# Reading a nanobody's interface with a dodecin-domain protein

## The target and the starting design

The target is a dodecin domain-containing protein from Euzebyales. Dodecins are small proteins best known for binding flavins and assembling into twelve-subunit shells. The binder is a nanobody, a single antibody domain that reaches its target mostly through three loops, CDR1, CDR2 and CDR3. None of these nanobodies was made or tested in a laboratory: the structures are computed, and so are the effects on binding.

Target sequence: MAVLNSIELQGVSETGWREAANEALSEAGRTLRHIRRMDVLGTSAAVGSDGAVTEYRAQVRLTFEVETAHEREGRAGATPQGRPPRAGR

Starting nanobody: DVQLVESGGGLVQPGGSLRLSCAASESISSIILLAWYRQGPGEQRELVAVISSIGSTLYADSVKGRFTISRDNAKNMVYLLMSNLRPEDTAVYYCNRSIGGPWGQGTQVTVSS

This is the structural model for those sequences.
């Protein structure tokens, strides 16, 4: 049975808050497998000396599945350098 | 691409402690997630710990309460403090931002009495 875990992170964008949240999700997908949920916890923006927004920021919580210790104990890799753990597993 | 180089491994007795280091070739302050992975003999590489750019952390169940991941953006370093080590923690440990690679040489940790 998979266990749900979560981690909070921040994405940034020059375009908008939706894009900032999507950046966080996209970057996390390089590291974490089986991301199932994104909660936007808050937004903020950096404002420049001319009053314009220079950076949109989105704090998100990503929830994802991980394998249990029982499942992990049964696994073995064939080639350590040739087959890294997969994203989205 | 940022280059990540692991160090600090060694031979320790059960119950011992060790701190692994991961040196980055460039700034890590904008890298959203950094992680430690490990691969034991005959096993697949598995996620051990994750740290975000805002300091949030996550650990595999098998290491919770014993391992601590941290990052020092000013020094471009990621650390893994391992305490109360057990023989099953024996593995090559890797630091990485992407599960798809590229992977460094890693650093060997051997826990044996």
């Amino acid at each position: 049975m998979a266990v749900l875990n979560s981690i909070e992170l921040q994405g940034v964008s020059e375009t908008g808050w939706r894009e900032a949240a999507n950046e966080a999700l996209s970057e996390a997908g390089r590291t974490l497998r089986h991301i199932r949920r994104m909660d936007v916890l808050g937004t903020s923006a950096a404002v420049g000396s001319d009053g314009a927004v220079t950076e949109y920021r989105a704090q998100v919580r990503l929830t994802f599945e991980v394998e249990t210790a029982h499942e992990r104990e049964g696994r073995a890799g064939a080639t350590p350098q040739g087959r890294p753990p997969r994203a989205g597993r | 691409d940022v280059q990540l180089v692991e160090s600090g491994g060694g031979l320790v007795q059960p119950g011992g402690s060790l701190r692994l280091s991961c040196a980055a070739s460039e700034s890590i302050s904008s890298i959203i997630l950094l992680a430690w992975y490990r691969q034991g003999p005959g096993e697949q590489r598995e996620l051990v710990a994750v740290i975000s750019s805002i300091g949030s952390t996550l650990y595999a169940d098998s290491v919770k309460g014993r391992f601590t991941i941290s990052r020092d953006n000013a020094k471009n370093m990621v650390y893994l403090l391992m305490s109360n080590l057990r023989p099953e923690d024996t593995a090559v440990y890797y630091c990485n931002r992407s599960i798809g690679g590229p992977w460094g040489q890693g650093t060997q940790v051997t826990v044996s009495s």

Residues are numbered sequentially along each chain as shown, not by an antibody scheme.

In its modelled pose, the starting nanobody lay across a strand and a helix of the target. Its CDR2 followed the strand from Asn5 to Leu9. There Val50 rested against Ile7, Ile54 covered Glu8 and Leu9, Leu58 sat against Asn5 and Phe64, and the side chains of Ser52 and Ser56 hydrogen-bonded to the backbone of Glu8. CDR1 faced the helix, with Ile32 against Leu9 and Glu27, and Leu33 against Ala28, Thr31 and the target's own Leu32. In CDR3, Arg97 formed a salt bridge with Glu27, though it also sat near the like-charged Arg30, and Ile99 paired backbone to backbone with Arg30. From the framework, Glu46 formed a salt bridge with Arg72.

Each step below mutated the best design so far, called the incumbent, and compared the result with it.

## CDR2 and CDR1 against the strand and helix

The first step changed isoleucine 54 to lysine in CDR2. The isoleucine had been lying against the target's Glu8 and Leu9. The mutant ranked far worse, so the starting design remained the incumbent. The model could not place Lys54 with any confidence, which leaves no new contacts to read. A likely reason is that a charged side chain is a poor substitute for a greasy one next to Leu9.

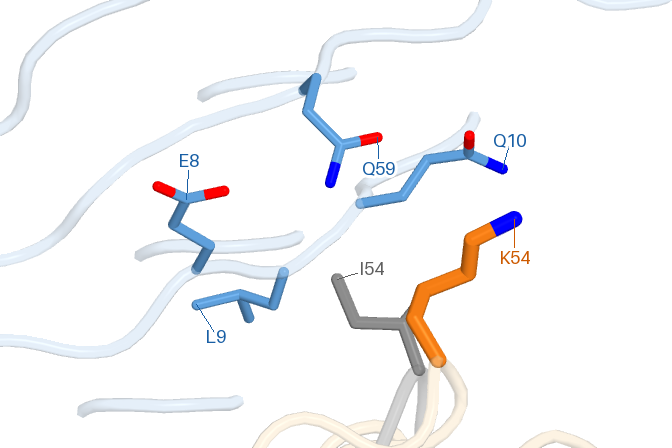
Isoleucine 54 to lysine, with the old side chain in gray, the new one in orange and the target's Glu8, Leu9, Gln10 and Gln59 in blue. Each close-up shows one of several predicted models, with close polar atoms joined by dashes; only those that persist from model to model count as bonds in the text.

Next came isoleucine 31 to valine in CDR1, at a position with no lasting contact to the target. The change ranked about level with the incumbent, which was kept. Val31 made no steady contact either. The pose shifted somewhat, and the binder's Ser98 moved up against Arg30, but the contacts do not show that this mattered. Swapping one greasy residue for a slightly smaller one, away from the target, would be expected to do little.

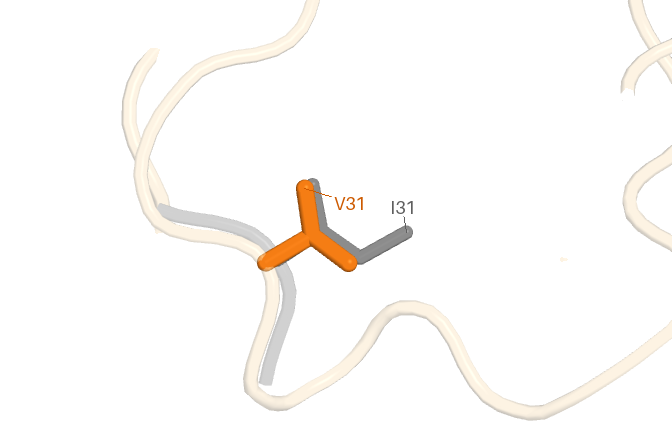
Isoleucine 31 to valine, with no target residue close enough to be drawn.

## CDR3 beside the arginines, and the base of CDR2

The third step made two mutations in CDR3, serine 98 to aspartate and glycine 100 to aspartate. Ser98 had only grazed the target's Arg30, and Gly100 had no steady partner. The pair ranked far better and became the new incumbent. In the model, Asp98 formed a salt bridge with Arg30, and Asp100 formed one with Arg33. The probable reason is charge: two acidic side chains now faced a basic patch. Because they arrived together, this step cannot say how much each contributed.

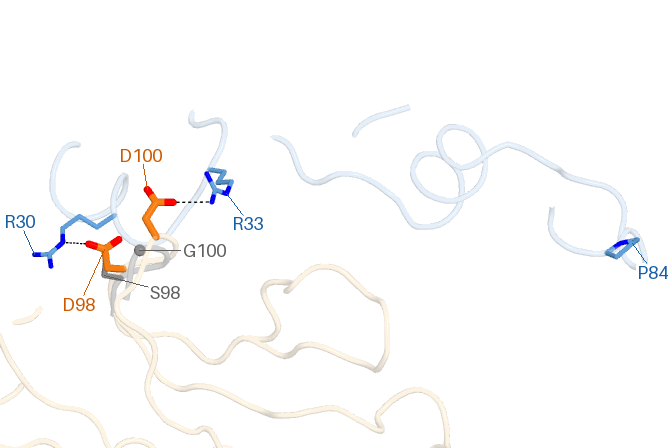
Serine 98 to aspartate and glycine 100 to aspartate, with the target's Arg30, Arg33 and Pro84.

Valine 50 to threonine followed. Val50, in CDR2, had been resting against Ile7 of the target. The mutation was predicted to diminish binding, and the incumbent stood. Thr50 was left with only marginal contact to Ile7, Thr31 and the target's Leu32. The two side chains are close in size, so the threonine's added polarity beside a greasy neighbor is the likelier problem.

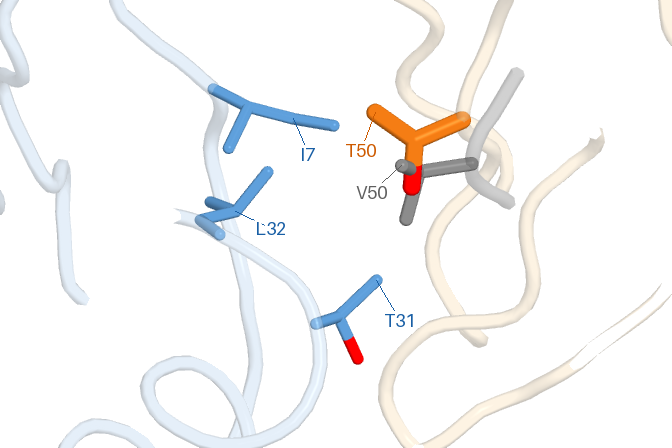
Valine 50 to threonine, with the target's Ile7, Thr31 and Leu32.

## CDR1 facing the helix

The fifth step paired isoleucine 32 to methionine in CDR1 with arginine 97 to glycine in CDR3. Ile32 had been in contact with Leu9, Glu23 and Glu27. Arg97 held its salt bridge with Glu27, and its backbone hydrogen-bonded to Thr31. Together the mutations ranked far worse and were dropped. Met32 still found Leu9 and Glu27, along with Gln10, while Gly97 kept only the backbone hydrogen bond. Losing the charge pair with Glu27 may explain much of the drop, but the step does not separate the two changes.

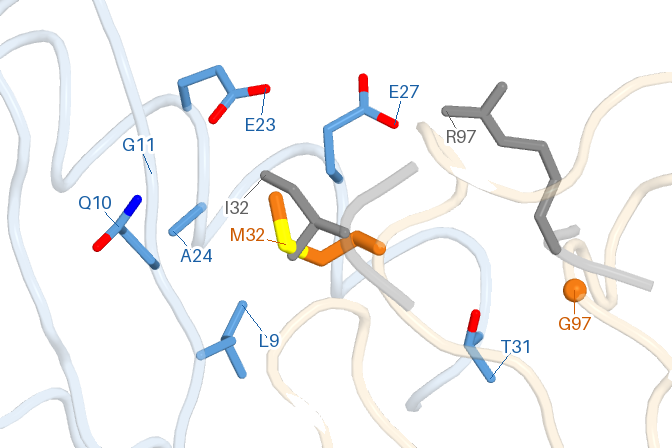
Isoleucine 32 to methionine and arginine 97 to glycine, with the target's Leu9, Gln10, Gly11, Glu23, Ala24, Glu27 and Thr31.

Leucine 33 to serine was tried alone. The binder's Leu33 had been nestled among Leu9, Ala28, Thr31 and Leu32 of the target. This single change was expected to reduce affinity by a large margin, and the incumbent was kept. Ser33 gained a hydrogen bond to Thr31 but lost its contact with the other three residues, and the pose shifted. One polar bond apparently did not make up for the greasy surface that was lost.

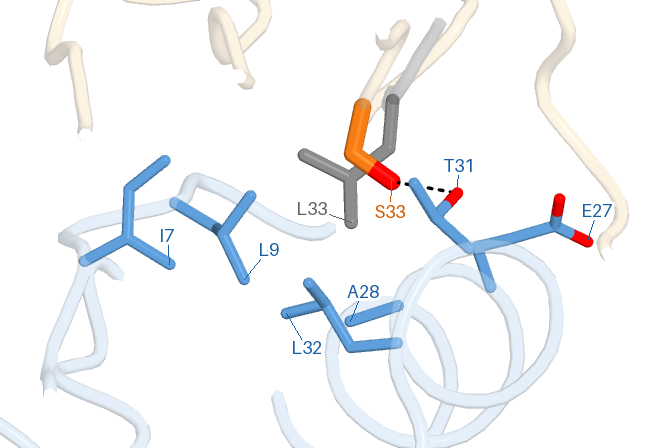
Leucine 33 to serine, with the target's Ile7, Leu9, Glu27, Ala28, Thr31 and Leu32.

The same position changed again in the seventh step, this time leucine 33 to tyrosine, together with threonine 57 to valine in CDR2. Leu33 had the contacts just described, and Thr57 only brushed Ile7. The double mutant ranked far worse, leaving the incumbent in place. Neither new side chain could be placed confidently, so there are no contacts to explain the result. The tyrosine's bulk and polar hydroxyl may suit this greasy spot poorly, though Val57 cannot be ruled out as a contributor.

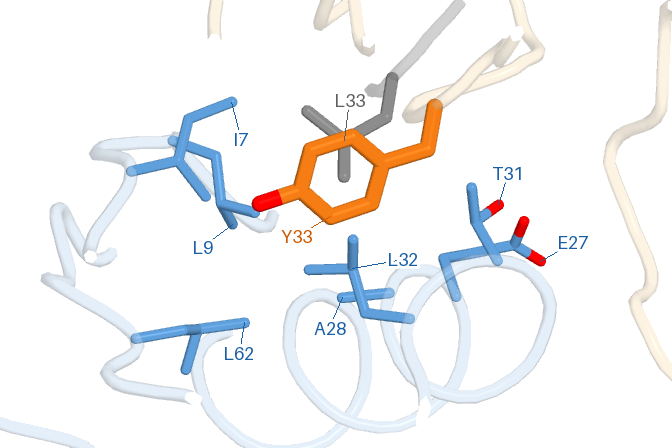
Leucine 33 to tyrosine, with the target's Ile7, Leu9, Glu27, Ala28, Thr31, Leu32 and Leu62.

## From Arg30 to the far end of the strand

Step eight returned to CDR3 with aspartate 98 to serine and glycine 101 to alanine. Asp98 had its salt bridge with Arg30, while Gly101 had no steady contact. The pair ranked worse, so both aspartates stayed in the incumbent. Ser98 still leaned against Arg30 but without the salt bridge, and the binder's Tyr37 lost its hydrogen bond to the backbone of Thr31. The missing negative charge opposite Arg30 is the plainest explanation, although Ala101 came along with it.

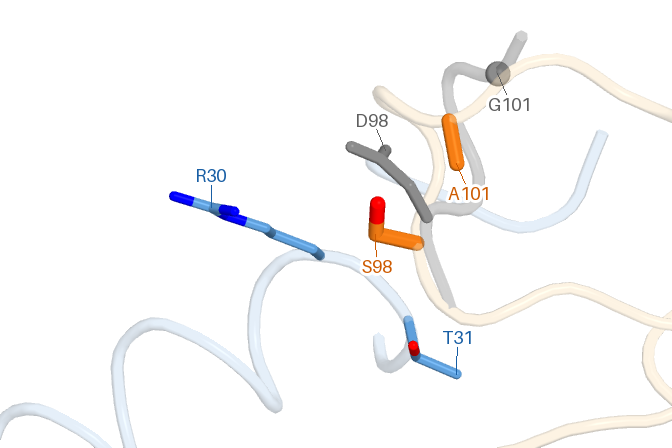
Aspartate 98 to serine and glycine 101 to alanine, with the target's Arg30 and Thr31.

In the ninth step, isoleucine 32 became leucine and leucine 58 became asparagine. Ile32 had been touching Leu9, Glu23 and Glu27, and Leu58, in CDR2, had lain against Asn5, Ser6, Ile7 and Phe64. The combination was predicted to boost binding and became the incumbent. The new Leu32 met Leu9, Ala24 and Glu27. Asn58 hydrogen-bonded to Asn5 and to the backbone of Ser6 while still lying against Phe64. Those added polar bonds are a reasonable explanation, but the gain belongs to the pair.

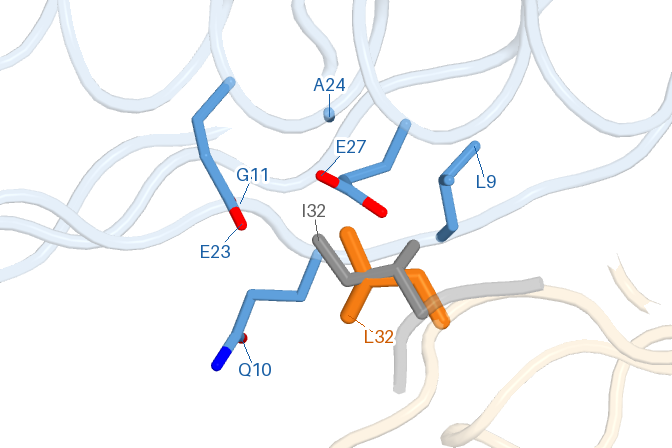
Isoleucine 32 to leucine, with the target's Leu9, Gln10, Gly11, Glu23, Ala24 and Glu27.

Serine 53 to asparagine came next, a single mutation in CDR2 at a residue with no steady contact. It ranked better and was carried forward as the new incumbent. The side chain of Asn53 formed a hydrogen bond to the backbone of Gln10. Asparagine is longer than serine and also polar, which probably let it reach a partner the serine had missed.

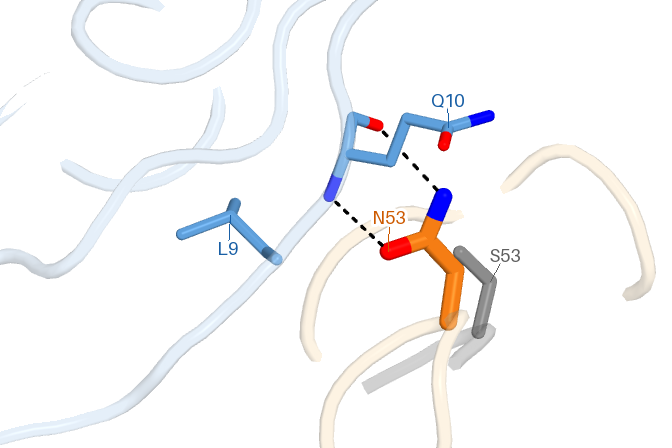
Serine 53 to asparagine, with the target's Leu9 and Gln10.

## CDR3 and the middle of CDR2

The eleventh step combined asparagine 53 to tyrosine with arginine 97 to asparagine. Asn53 held the new bond to Gln10, and Arg97 had its salt bridge with Glu27 and its backbone bond to Thr31. The double mutant ranked far worse, so the incumbent did not change. Tyr53 made no steady contact, and Asn97 kept only the backbone bond. Both a hydrogen bond and a charge pair had gone, and either loss could have contributed.

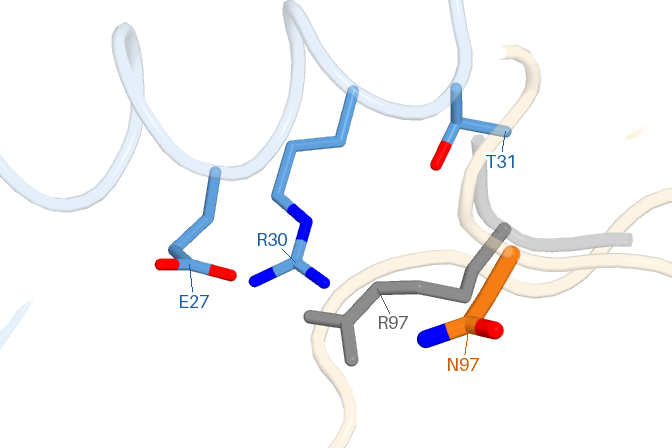
Arginine 97 to asparagine, with the target's Glu27, Arg30 and Thr31.

Tyrosine 59 to glutamate and isoleucine 99 to serine were then tried together. Tyr59, in CDR2, was only marginally near Asn5. Ile99, in CDR3, lay against Arg33 and shared a backbone hydrogen bond with Arg30. The result was a near tie, and the incumbent was kept. Glu59 had no steady contact, and Ser99 gave up Arg33 but kept the backbone pairing. That pairing does not depend on a greasy side chain, which may be why so little changed.

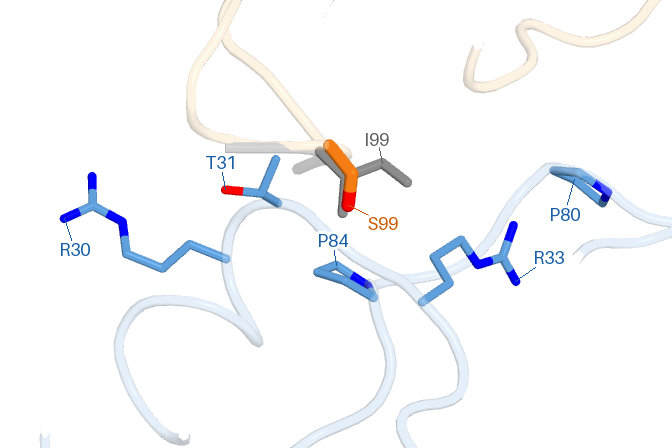
Isoleucine 99 to serine, with the target's Arg30, Thr31, Arg33, Pro80 and Pro84.

Serine 56 to threonine and threonine 57 to tyrosine made up the next pair, both in CDR2. Ser56 lay against Glu8 and hydrogen-bonded to its backbone, while Thr57 only skimmed Ser6 and Ile7. Together they were expected to reduce affinity, and neither was adopted. Thr56 kept both of the serine's contacts, and Tyr57 gained nothing firm. Nearby, however, Asn58 lost its bond to Asn5 and its contact with Phe64. The bulkier side chains may have disturbed that neighbor, but the contacts do not show which one was responsible.

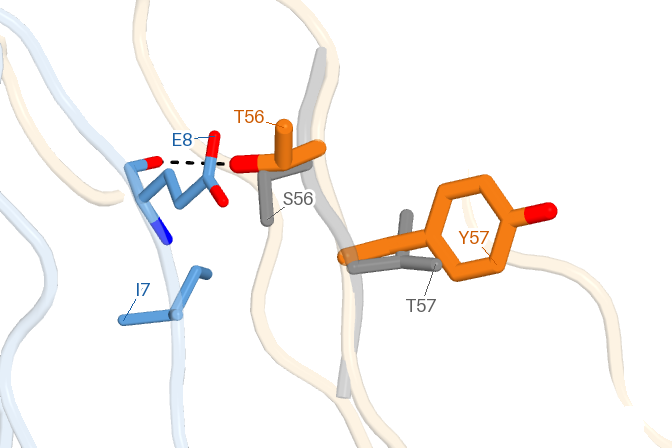
Serine 56 to threonine and threonine 57 to tyrosine, with the target's Ile7 and Glu8.

## CDR1 and CDR2 changed together

The fourteenth step paired leucine 33 to tyrosine with serine 56 to glycine. Leu33 now touched Ile7, Leu9, Ala28, Thr31 and the target's Leu32, and Ser56 still held Glu8. The pair ranked far worse, and the incumbent stood. Tyr33 kept most of those neighbors but lost Leu9, Gly56 lost the hydrogen bond to Glu8, and the pose shifted. A large, partly polar ring may fit this pocket badly, though the missing serine bond could also have played a part.

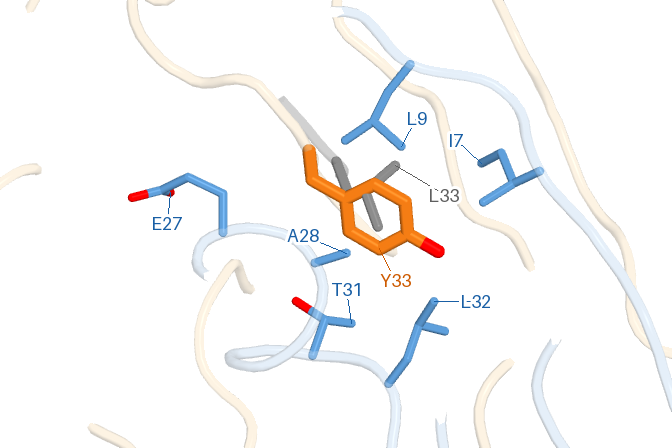
Leucine 33 to tyrosine, with the target's Ile7, Leu9, Glu27, Ala28, Thr31 and Leu32.

Leucine 32 to glycine was combined with isoleucine 54 to threonine. The binder's Leu32 had been touching Leu9, Ala24 and Glu27, and Ile54 had been lying against Glu8, Leu9 and Gln59. Despite the loss of two greasy side chains, the design ranked about the same, and the incumbent was retained. The backbone of Gly32 hydrogen-bonded to Glu27. The side chain of Thr54 bonded to the backbone of Glu8 and still met Leu9. These new hydrogen bonds may have offset the lost greasy contact.

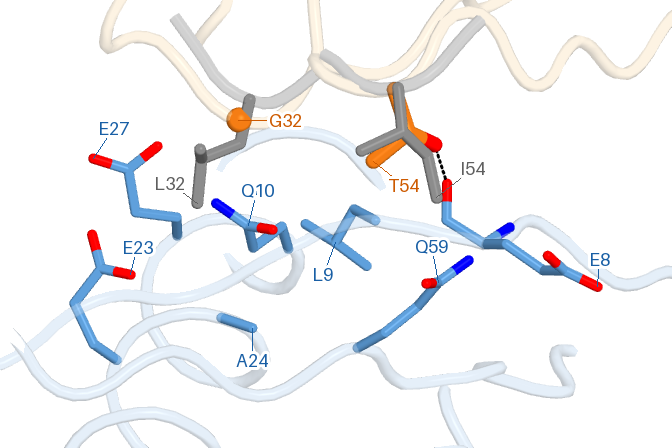
Leucine 32 to glycine and isoleucine 54 to threonine, with the target's Glu8, Leu9, Gln10, Glu23, Ala24, Glu27 and Gln59.

## The strand's polar edge and the charged rim

Step sixteen joined asparagine 58 to leucine with aspartate 100 to tryptophan. Asn58 held its bonds to Asn5 and Ser6, while Asp100 had by now drifted to a marginal contact with Arg83. The pair ranked worse and was set aside. Trp100 lay against Arg83 and Pro84, and its backbone hydrogen-bonded to Arg83. Leu58 kept Asn5 and Phe64 but neither hydrogen bond. Losing those bonds may have outweighed the tryptophan's new contacts, though the two effects were not separated.

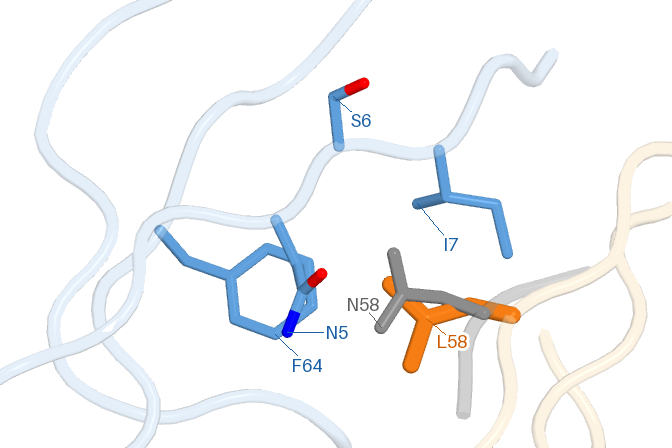
Asparagine 58 to leucine, with the target's Asn5, Ser6, Ile7 and Phe64.

Serine 56 to arginine was tested by itself, replacing the side chain that bonded to the backbone of Glu8. It ranked level with the incumbent, which was kept. Arg56 formed a salt bridge with Glu8 in place of the serine's hydrogen bond. One polar interaction seems to have been traded for another.

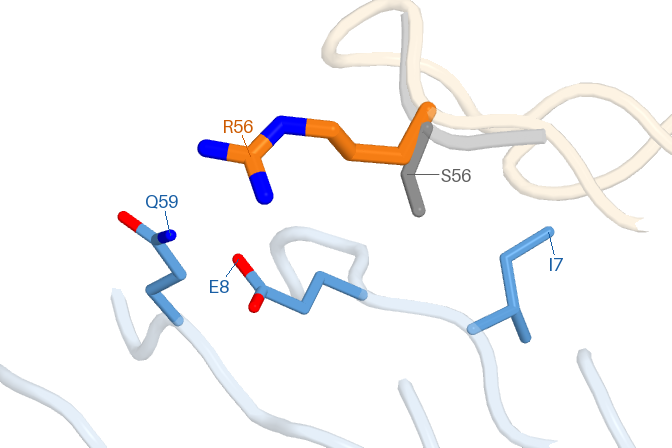
Serine 56 to arginine, with the target's Ile7, Glu8 and Gln59.

Valine 50 to leucine then appeared with asparagine 53 to threonine. Val50 rested on Ile7, and Asn53 held the backbone of Gln10. The double mutant was predicted to diminish binding, so the incumbent remained. Leu50 reached Ile7, Phe64 and the target's Leu32, but Thr53 made no steady contact, and Asn58 lost its bond to Asn5. The lost hydrogen bonds are a plausible cause, and the larger side chain at 50 may have added to the trouble.

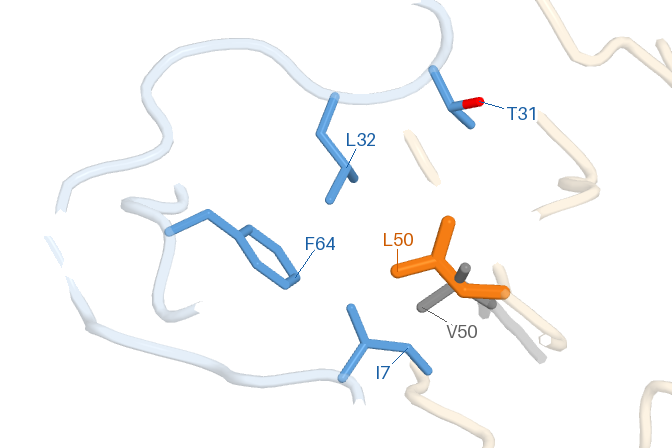
Valine 50 to leucine, with the target's Ile7, Thr31, Leu32 and Phe64.

Asparagine 58 to leucine was also combined with aspartate 98 to serine. Asn58 was bonded to Asn5 and Ser6, and Asp98 to Arg30. This version ranked worse than the incumbent. Leu58 lay against Asn5, Ile7 and Phe64, and Ser98 still touched Arg30, but the hydrogen bonds at one site and the salt bridge at the other had disappeared. Greasy contact did not seem to make up for these losses.

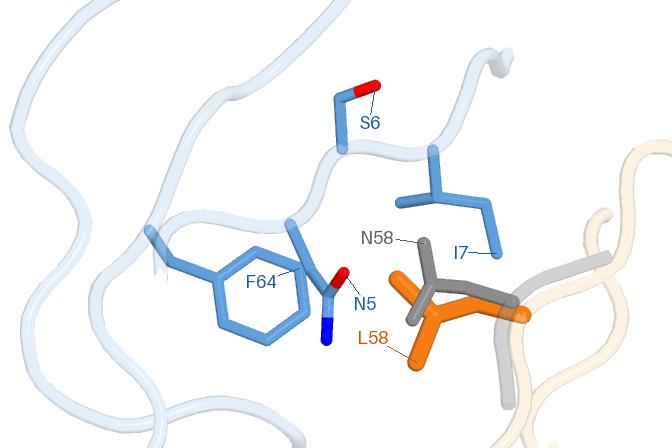
Asparagine 58 to leucine, with the target's Asn5, Ser6, Ile7 and Phe64.

## The design that came out on top

That was the last step, and the incumbent from the serine 53 to asparagine step finished as the overall best. It differs from the starting nanobody by five mutations: isoleucine 32 to leucine, serine 53 to asparagine, leucine 58 to asparagine, serine 98 to aspartate and glycine 100 to aspartate. It ranked far better than the start, with a confidently predicted interface. Whether it really binds is unknown.

Final nanobody: DVQLVESGGGLVQPGGSLRLSCAASESISSILLLAWYRQGPGEQRELVAVISNIGSTNYADSVKGRFTISRDNAKNMVYLLMSNLRPEDTAVYYCNRDIDGPWGQGTQVTVSS

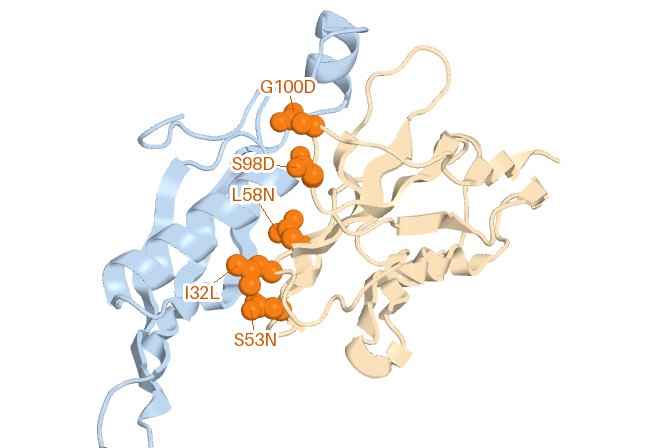
The whole final complex, with the target in pale blue, the binder in pale orange and the side chains that differ from the start as orange spheres.

## What this target wants from a binder

The predictions favor a greasy center with polar and charged contacts around it. At the center, position 33 wants leucine, set among the target's Ile7, Leu9, Ala28, Thr31 and Leu32. Serine alone ranked far worse there, and so did both pairs containing tyrosine. Position 50 favors valine against Ile7: threonine alone ranked worse, and leucine did so in company. Position 54 accepts isoleucine and, in one pair, threonine, but lysine is best avoided. Position 32 looks more forgiving, since leucine was part of a better pair and glycine part of a neutral one.

Along the strand, the predictions favor side chains that can hydrogen-bond. Asparagine at 53, reaching the backbone of Gln10, has the clearest support because it improved the ranking on its own. Asparagine at 58 is backed less directly, by one better pair that introduced it and two worse pairs that removed it. At 56, serine and arginine ranked alike, each with a polar link to Glu8.

On the helix side, charge should be matched with its opposite. Arginine at 97 faces Glu27, and both pairs that removed it ranked far worse. Aspartate at 98 faces Arg30, and both pairs that removed it ranked worse. Aspartate at 100 came in with the one at 98, so its own value remains uncertain. Position 99 seems to matter mainly for its backbone, as serine was tolerated there in a pair. The predictions therefore advise against giving up these charges or the strand's hydrogen bonds merely to gain greasy surface.